The target was a STAS domain-containing protein from Pseudoalteromonas.

Target sequence: MEIVDLNFQFDKNNNRIVFNAECRLSSISQQKAVHSLLQYLSREHVSMFTLDMSVIEILDLSAELFIYQIVKLLKKNKDKCLIIRTNDQSYQQRKLIKNILKIDQNIQLEFV

Starting nanobody sequence: EVQLAESGGGLVEPGGSLRLSCAASGRTFSLYNMGWGRQAPGKQRELVATILSNGNRFYVDSVKGRFTISRDNAKNTVYLQMNSLKPEDTAVYYCNAVAFLDDDDISQSWGQGTQVTVSS

The predicted pose of the binder on its target:
């Protein structure tokens, strides 16, 4: 686990970001962690990357935008598939998935 | 709506090969993104290979170059050819099917799993 924040964890060895149930990223210190992760991802060559949203219950706008930034950044690598780990009982997560699909269609789901 | 049945698992020595098959029942197989996930003891299930409905294939780095996913839409079957197997590939392998349906609905199925054990 390479980058740790109270709102998400980044597992570099498995190319996975795990979001916590309450995810708010509007503070300056939280935005520094976001910026560091986005810089790392801009240089990485990965074939499959996982966004684990399965426990998300609460997002602020900054956290939602961060998710879309990751998707847009990874979309630039056309050899990459985005895996979204999700809870099929969550209306909020379904809405996020619909919005992500407007950005990138090379997506596979993993339900918990 | 789609039902999935895996086969082809077994016990194999390191460096060996296995071919997993997943038979899908139901209509419109060609619309599904198909995949293989695996779950090792004490770990979460993870997708390791996927073949999208458009034919694009993707792999996690740990299996890239060793595993090949393919599909035969005429037989409603997806395959995983696993070469150069390692002890860390030991897991139950599950077939996965996902379709993004009209009306903002999502259809997803997993099979029952087939055990792959890589041990000397």
């Amino acid at each position: 686990m390479e980058i740790v924040d109270l709102n998400f964890q980044f597992d570099k060895n498995n190319n996975r970001i795990v979001f916590n149930a309450e995810c708010r990223l509007s503070s300056i210190s939280q935005q520094k962690a976001v910026h560091s992760l986005l810089q790392y991802l801009s240089r990485e060559h990965v074939s499959m990357f996982t966004l684990d949203m399965s426990v998300i219950e609460i997002l602020d706008l900054s956290a939602e935008l961060f998710i879309y930034q990751i998707v847009k950044l990874l979309k630039k690598n056309k050899d990459k598939c985005l895996i979204i780990r999700t809870n099929d009982q969550s209306y909020q997560q379904r809405k996020l998935i619909k919005n992500i699909l407007k950005i990138d269609q090379n997506i596979q789901l993993e339900f918990v | 709506e789609v039902q999935l049945a895996e086969s082809g698992g077994g016990l194999v020595e390191p460096g060996g090969s296995l071919r997993l098959s997943c038979a899908a029942s139901g209509r419109t197989f060609s619309l599904y993104n198909m995949g293989w996930g695996r779950q090792a003891p004490g770990k979460q299930r993870e997708l390791v290979a996927t073949i999208l409905s458009n034919g694009n294939r993707f792999y996690v780095d740990s299996v890239k170059g060793r595993f090949t996913i393919s599909r035969d839409n005429a037989k409603n079957t997806v395959y995983l050819q696993m070469n150069s197997l390692k002890p860390e590939d030991t897991a139950v392998y599950y077939c996965n099917a996902v379709a993004f349906l009209d009306d903002d609905d999502i259809s997803q199925s997993w099979g029952q799993g087939t055990q792959v054990t890589v041990s000397s």

All structures and binding outcomes here are computational predictions, not measurements.

## Variant 1

L52T in CDR2 with F100Y in CDR3 was predicted to be very damaging. In the starting design, binder Leu52 lay against target Asn106, and Phe100 against the target's hydrophobic Leu101, Ile107 and Leu109. Both replacements added polarity, but without a reliably modelled complex the cause remained unclear.

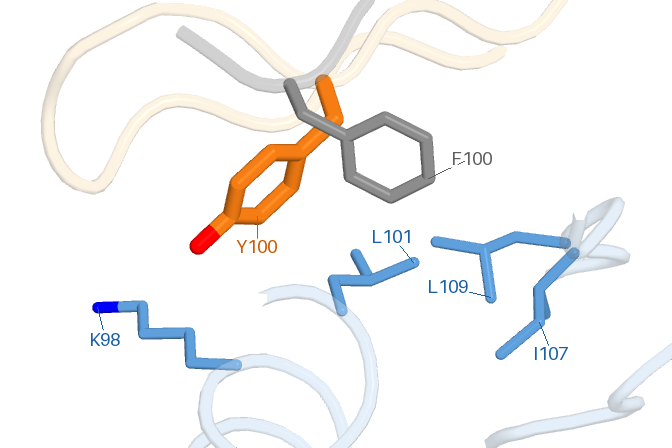
F100Y beside target Leu101, Ile107 and Leu109, with the old side chain gray, the new one orange and target residues blue. Each close-up shows one of several predicted models, with close polar atoms joined by dashes; the text goes by what most predictions agree on, which may be fewer bonds.

## Variant 2

Computed binding fell sharply when the starting design received N56W, F58M and Q108I. Binder Asn56 had grazed target Asn106, Phe58 had covered target Met48, Asp79, Lys80 and Cys81, and the binder's Gln108 had met target Phe111. The variant could not be placed with confidence, leaving the lost ring and the bulky tryptophan as possible causes.

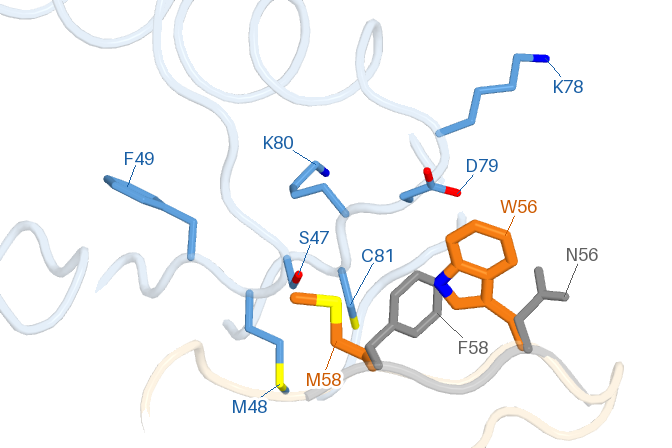
F58M and N56W overlaid on the earlier pose, near target Met48 and Lys78 to Cys81.

## Variant 3

T50H, F58I and I106V were predicted to weaken binding greatly, so the starting sequence remained the working design. Binder Thr50 had touched target Cys81 and hydrogen-bonded to target Gln108, while Ile106 had rested on target Leu109 and Phe111. Histidine may have crowded the site as the Phe58 ring was removed, but no dependable pose emerged.

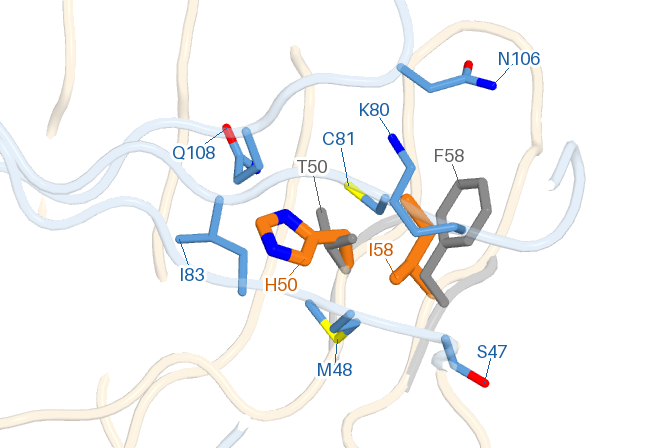
F58I and T50H overlaid on the earlier pose, near target Met48, Cys81 and Gln108.

## Variant 4

Y59N in CDR2 with N96Y in CDR3 was predicted to be highly advantageous and became the working design. Binder position 59 only brushed target Ser47 and Met48 before and after. Whereas binder Asn96 had scarcely reached the target, Tyr96 packed against target Gln108 and hydrogen-bonded to the backbone of target Leu109. Its longer reach plausibly helped, although the mutations were not tested separately.

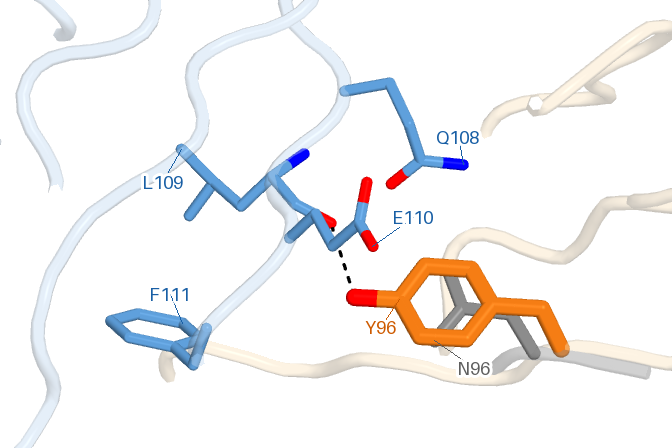
N96Y beside target Gln108 to Phe111.

## Variant 5

Computed binding went up with Q108Y in CDR3, which was carried forward. The binder's glutamine had contacted target Phe111 and hydrogen-bonded to its backbone. Tyrosine gave up that bond but kept the packing, and both touched and hydrogen-bonded to target Asp88, suggesting that a hydroxyl-bearing ring could span the two residues. Binder Glu46 also gained a salt bridge to target Arg16.

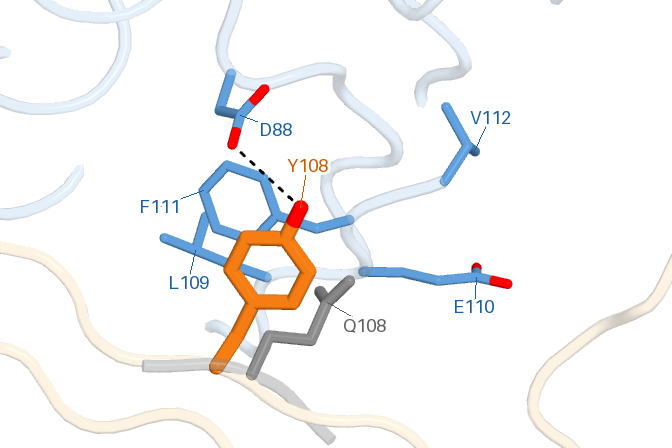
Q108Y with target Asp88 and Phe111.

## Variant 6

D102G in CDR3 was predicted to be tolerated, leaving computed binding about level, and was not adopted. Neither aspartate nor glycine made lasting contact with the target, which probably explains why removing the charge mattered little.

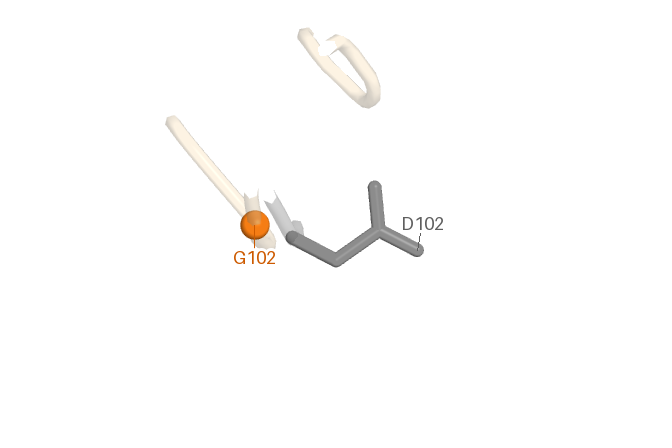
D102G, with no target residue near enough to draw.

## Variant 7

R57A, F58Y and D102G were together predicted to strengthen binding, and all entered the working design. Binder positions 57 and 102 had no stable target contact before or after. Tyr58 kept the ring's packing on target Met48 and Asp79 to Cys81, lost contact with target Asn106, and added a hydrogen bond to the backbone of target Lys78. That bond was a plausible contributor.

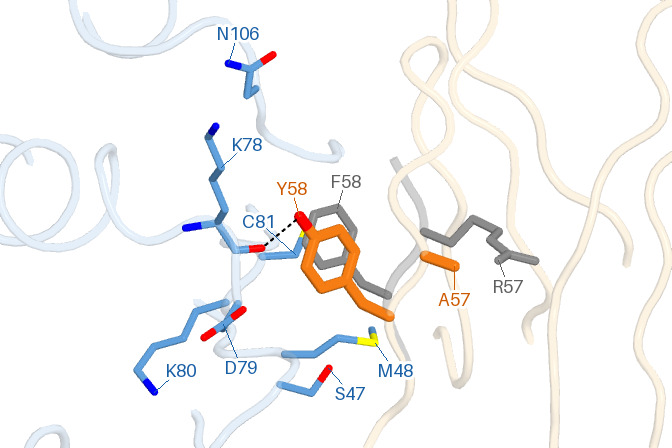
F58Y and R57A, with target Met48 and Lys78 to Cys81.

## Variant 8

N59Y with Y108N was predicted to be very harmful. Binder position 59 kept its backbone hydrogen bond to target Ser47. Binder Asn108 still touched target Phe111 but no longer engaged target Asp88, possibly because it was too short, though the loss could not be assigned to one mutation.

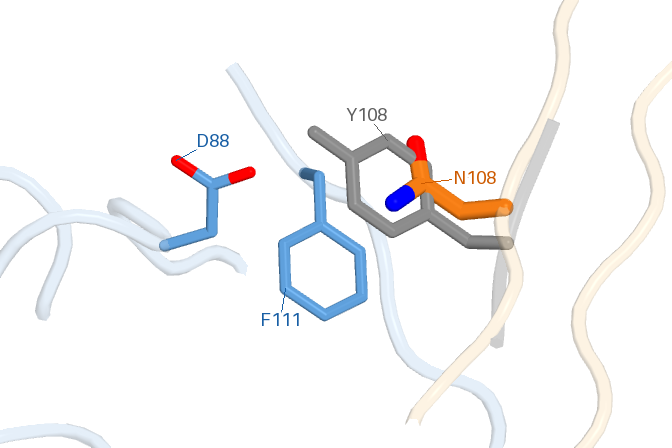
Y108N with target Asp88 and Phe111.

## Variant 9

L52Q, N59Y and V98L lowered computed binding steeply. Binder Leu52 and Val98 had made nonpolar contacts with target Cys81 and Leu109, respectively, and the Asn59 backbone had bonded to target Ser47. Polarity at 52 or bulk at 98 may have interfered, but the pose was too uncertain to tell.

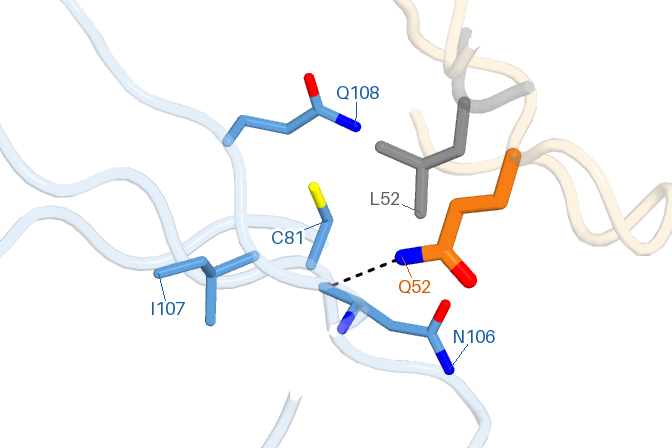
L52Q near target Cys81 and Asn106 to Gln108.

## Variant 10

Y58A alone was predicted to weaken binding. Alanine still touched target Met48 and Cys81, but lost the tyrosine's packing on target Asp79 and Lys80 and its bond to the Lys78 backbone. A methyl group was apparently too small to cover this target loop.

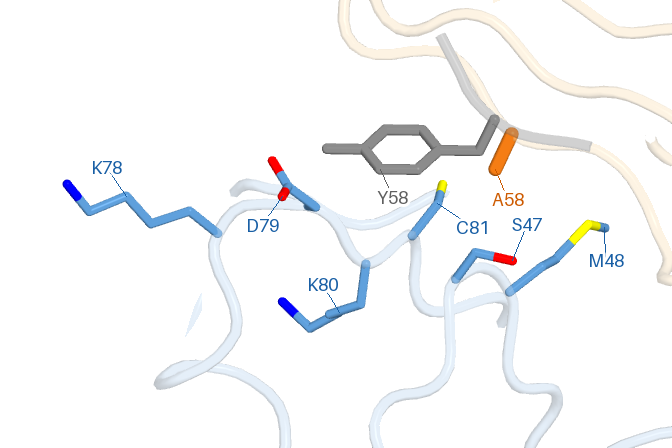
Y58A beside target Met48 and Lys78 to Cys81.

## Variant 11

M34Q, L52N and V98H were predicted to be severely damaging. Binder Met34 in CDR1 had only skimmed target Gln108, whereas Leu52 and Val98 had packed against target Cys81 and Leu109. Polar replacements may have suited those nonpolar partners poorly, although no trustworthy complex was obtained.

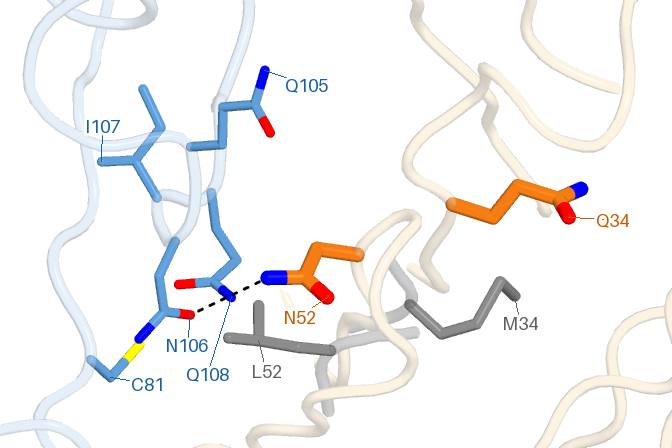
L52N and M34Q near target Cys81 and Gln105 to Gln108.

## Variant 12

Computed binding dropped markedly with Y58S, D104S and I106R. These removed the binder's ring over target Asp79 to Cys81, the aspartate that formed a salt bridge with target Lys98, and the isoleucine against target Leu109 and Phe111. Any of these losses could have mattered, and the new contacts could not be modelled reliably.

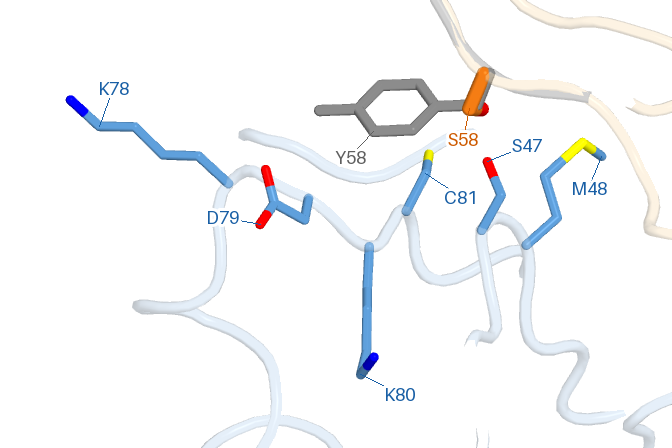
Y58S overlaid on the earlier pose, beside target Met48 and Lys78 to Cys81.

## Variant 13

The single reversion Y58F was predicted to be harmful. Phenylalanine covered the same target residues as tyrosine but could not hydrogen-bond to the backbone of target Lys78. This supported a role for the hydroxyl in variant 7, although contacts elsewhere also shifted.

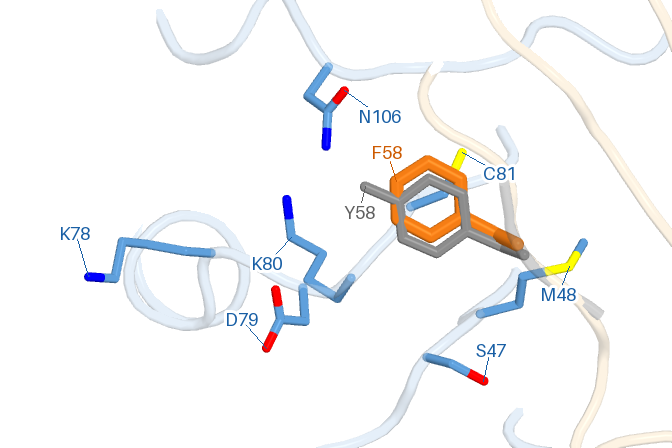
Y58F with target Met48 and Lys78 to Cys81.

## Variant 14

With Y58R and F100L, computed binding went down. Binder Arg58 preserved the tyrosine's packing and hydrogen-bonded to the backbones of target Lys78 and Asp79. Binder Leu100, like phenylalanine, lay against target Leu101 and Leu109. These contacts did not explain the decline.

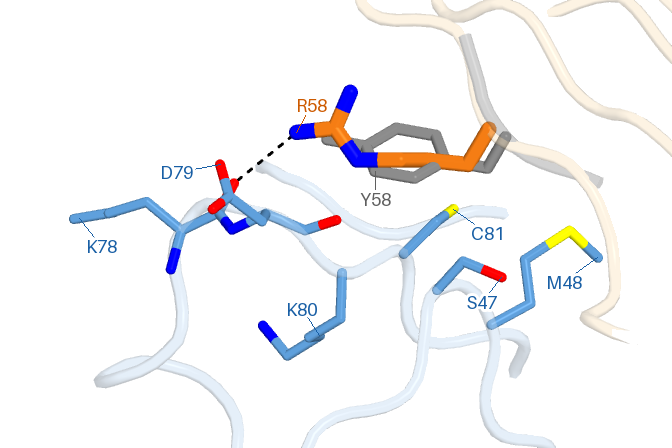
Y58R beside target Met48 and Lys78 to Cys81.

## Variant 15

Y58E with Y108S was predicted to weaken binding substantially, and no credible pose was found. Replacing the ring at binder position 58 with glutamate could have brought a negative charge near target Asp79, while serine was probably too short to bridge target Asp88 and Phe111.

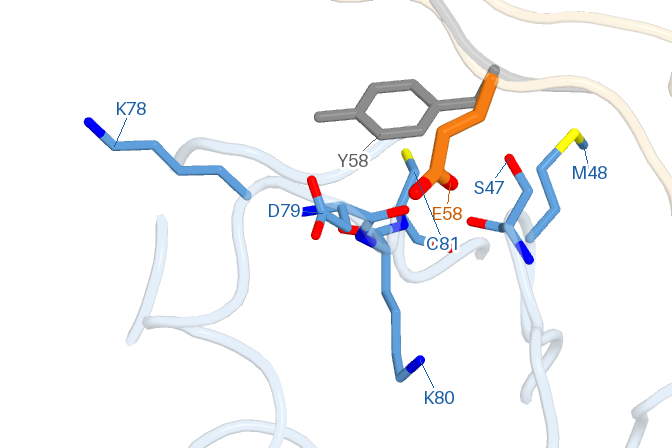
Y58E overlaid on the earlier pose, near target Met48 and Lys78 to Cys81.

## Variant 16

N59D and Y108I were predicted to be highly damaging. Binder Asp59 lost the backbone bond to target Ser47, and Ile108 kept contact with target Phe111 but not Asp88. Binder Tyr58 also lost its bond to target Lys78. As in variant 8, both positions changed, so their effects could not be separated.

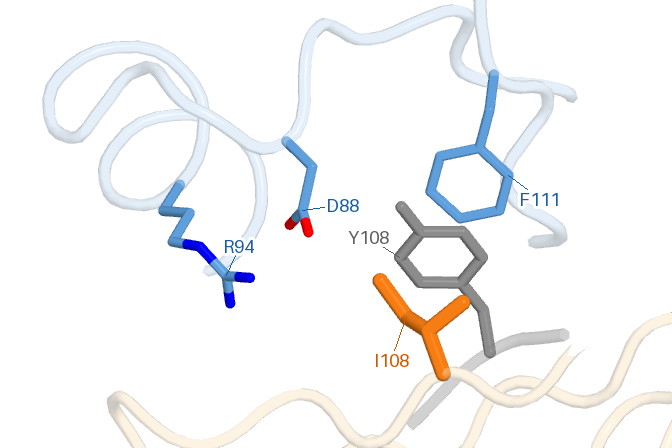
Y108I with target Asp88, Arg94 and Phe111.

## Variant 17

Y58S with V98F produced a large fall in computed binding. Of the tyrosine's partners, binder Ser58 retained only target Cys81. Binder Phe98 reached target Phe111 as well as Leu109, but binder Phe100 and Ile106 lost contact with that leucine, suggesting that the larger side chain displaced its neighbours.

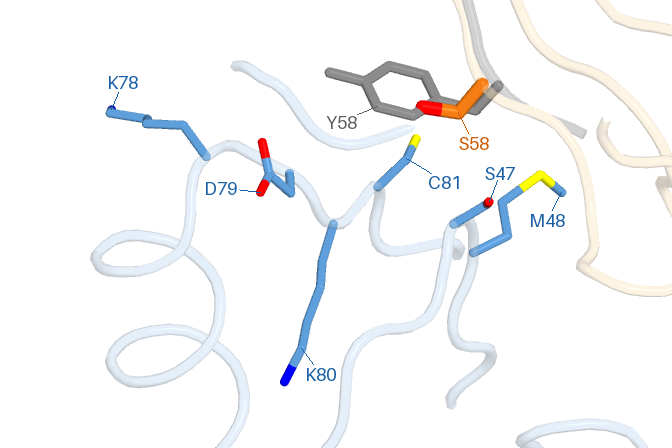
Y58S with target Met48 and Lys78 to Cys81.

## Final design

Variant 7 was the best design overall, carrying R57A, F58Y, Y59N, N96Y, D102G and Q108Y. Its interface was confidently modelled, and its predicted binding was far stronger than at the start.

Final sequence: EVQLAESGGGLVEPGGSLRLSCAASGRTFSLYNMGWGRQAPGKQRELVATILSNGNAYNVDSVKGRFTISRDNAKNTVYLQMNSLKPEDTAVYYCYAVAFLGDDDISYSWGQGTQVTVSS

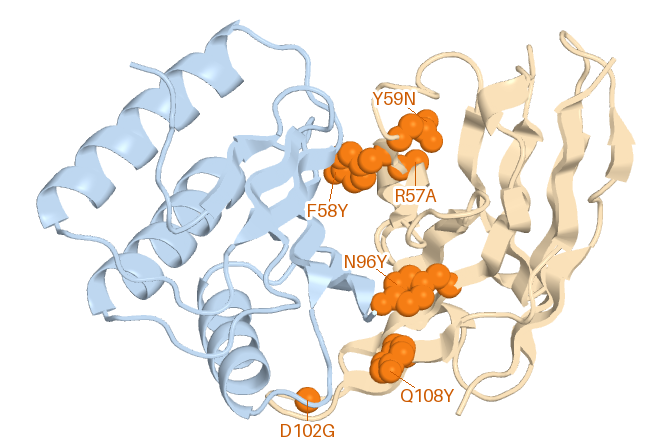
The final complex, with the target pale blue, the binder pale orange and side chains that differ from the start as orange spheres.

The predictions favored binder tyrosines that both packed and hydrogen-bonded: Tyr58 on the target's Lys78 to Cys81 loop, Tyr108 between target Asp88 and Phe111, and Tyr96 along the target's Leu109 to Phe111 strand. Single mutations supported Tyr58 and Tyr108, whereas Tyr96 was introduced only alongside Asn59.

Less directly, the predictions favored keeping hydrophobic binder residues at 52, facing target Cys81, and at 98, 100 and 106, around target Leu109. They also favored retaining binder Thr50 near target Gln108 and Asp104 opposite target Lys98. They argued against shrinking binder Tyr58 or removing its hydroxyl and, from combined mutations only, against smaller side chains at 108 or polar ones at the hydrophobic contacts.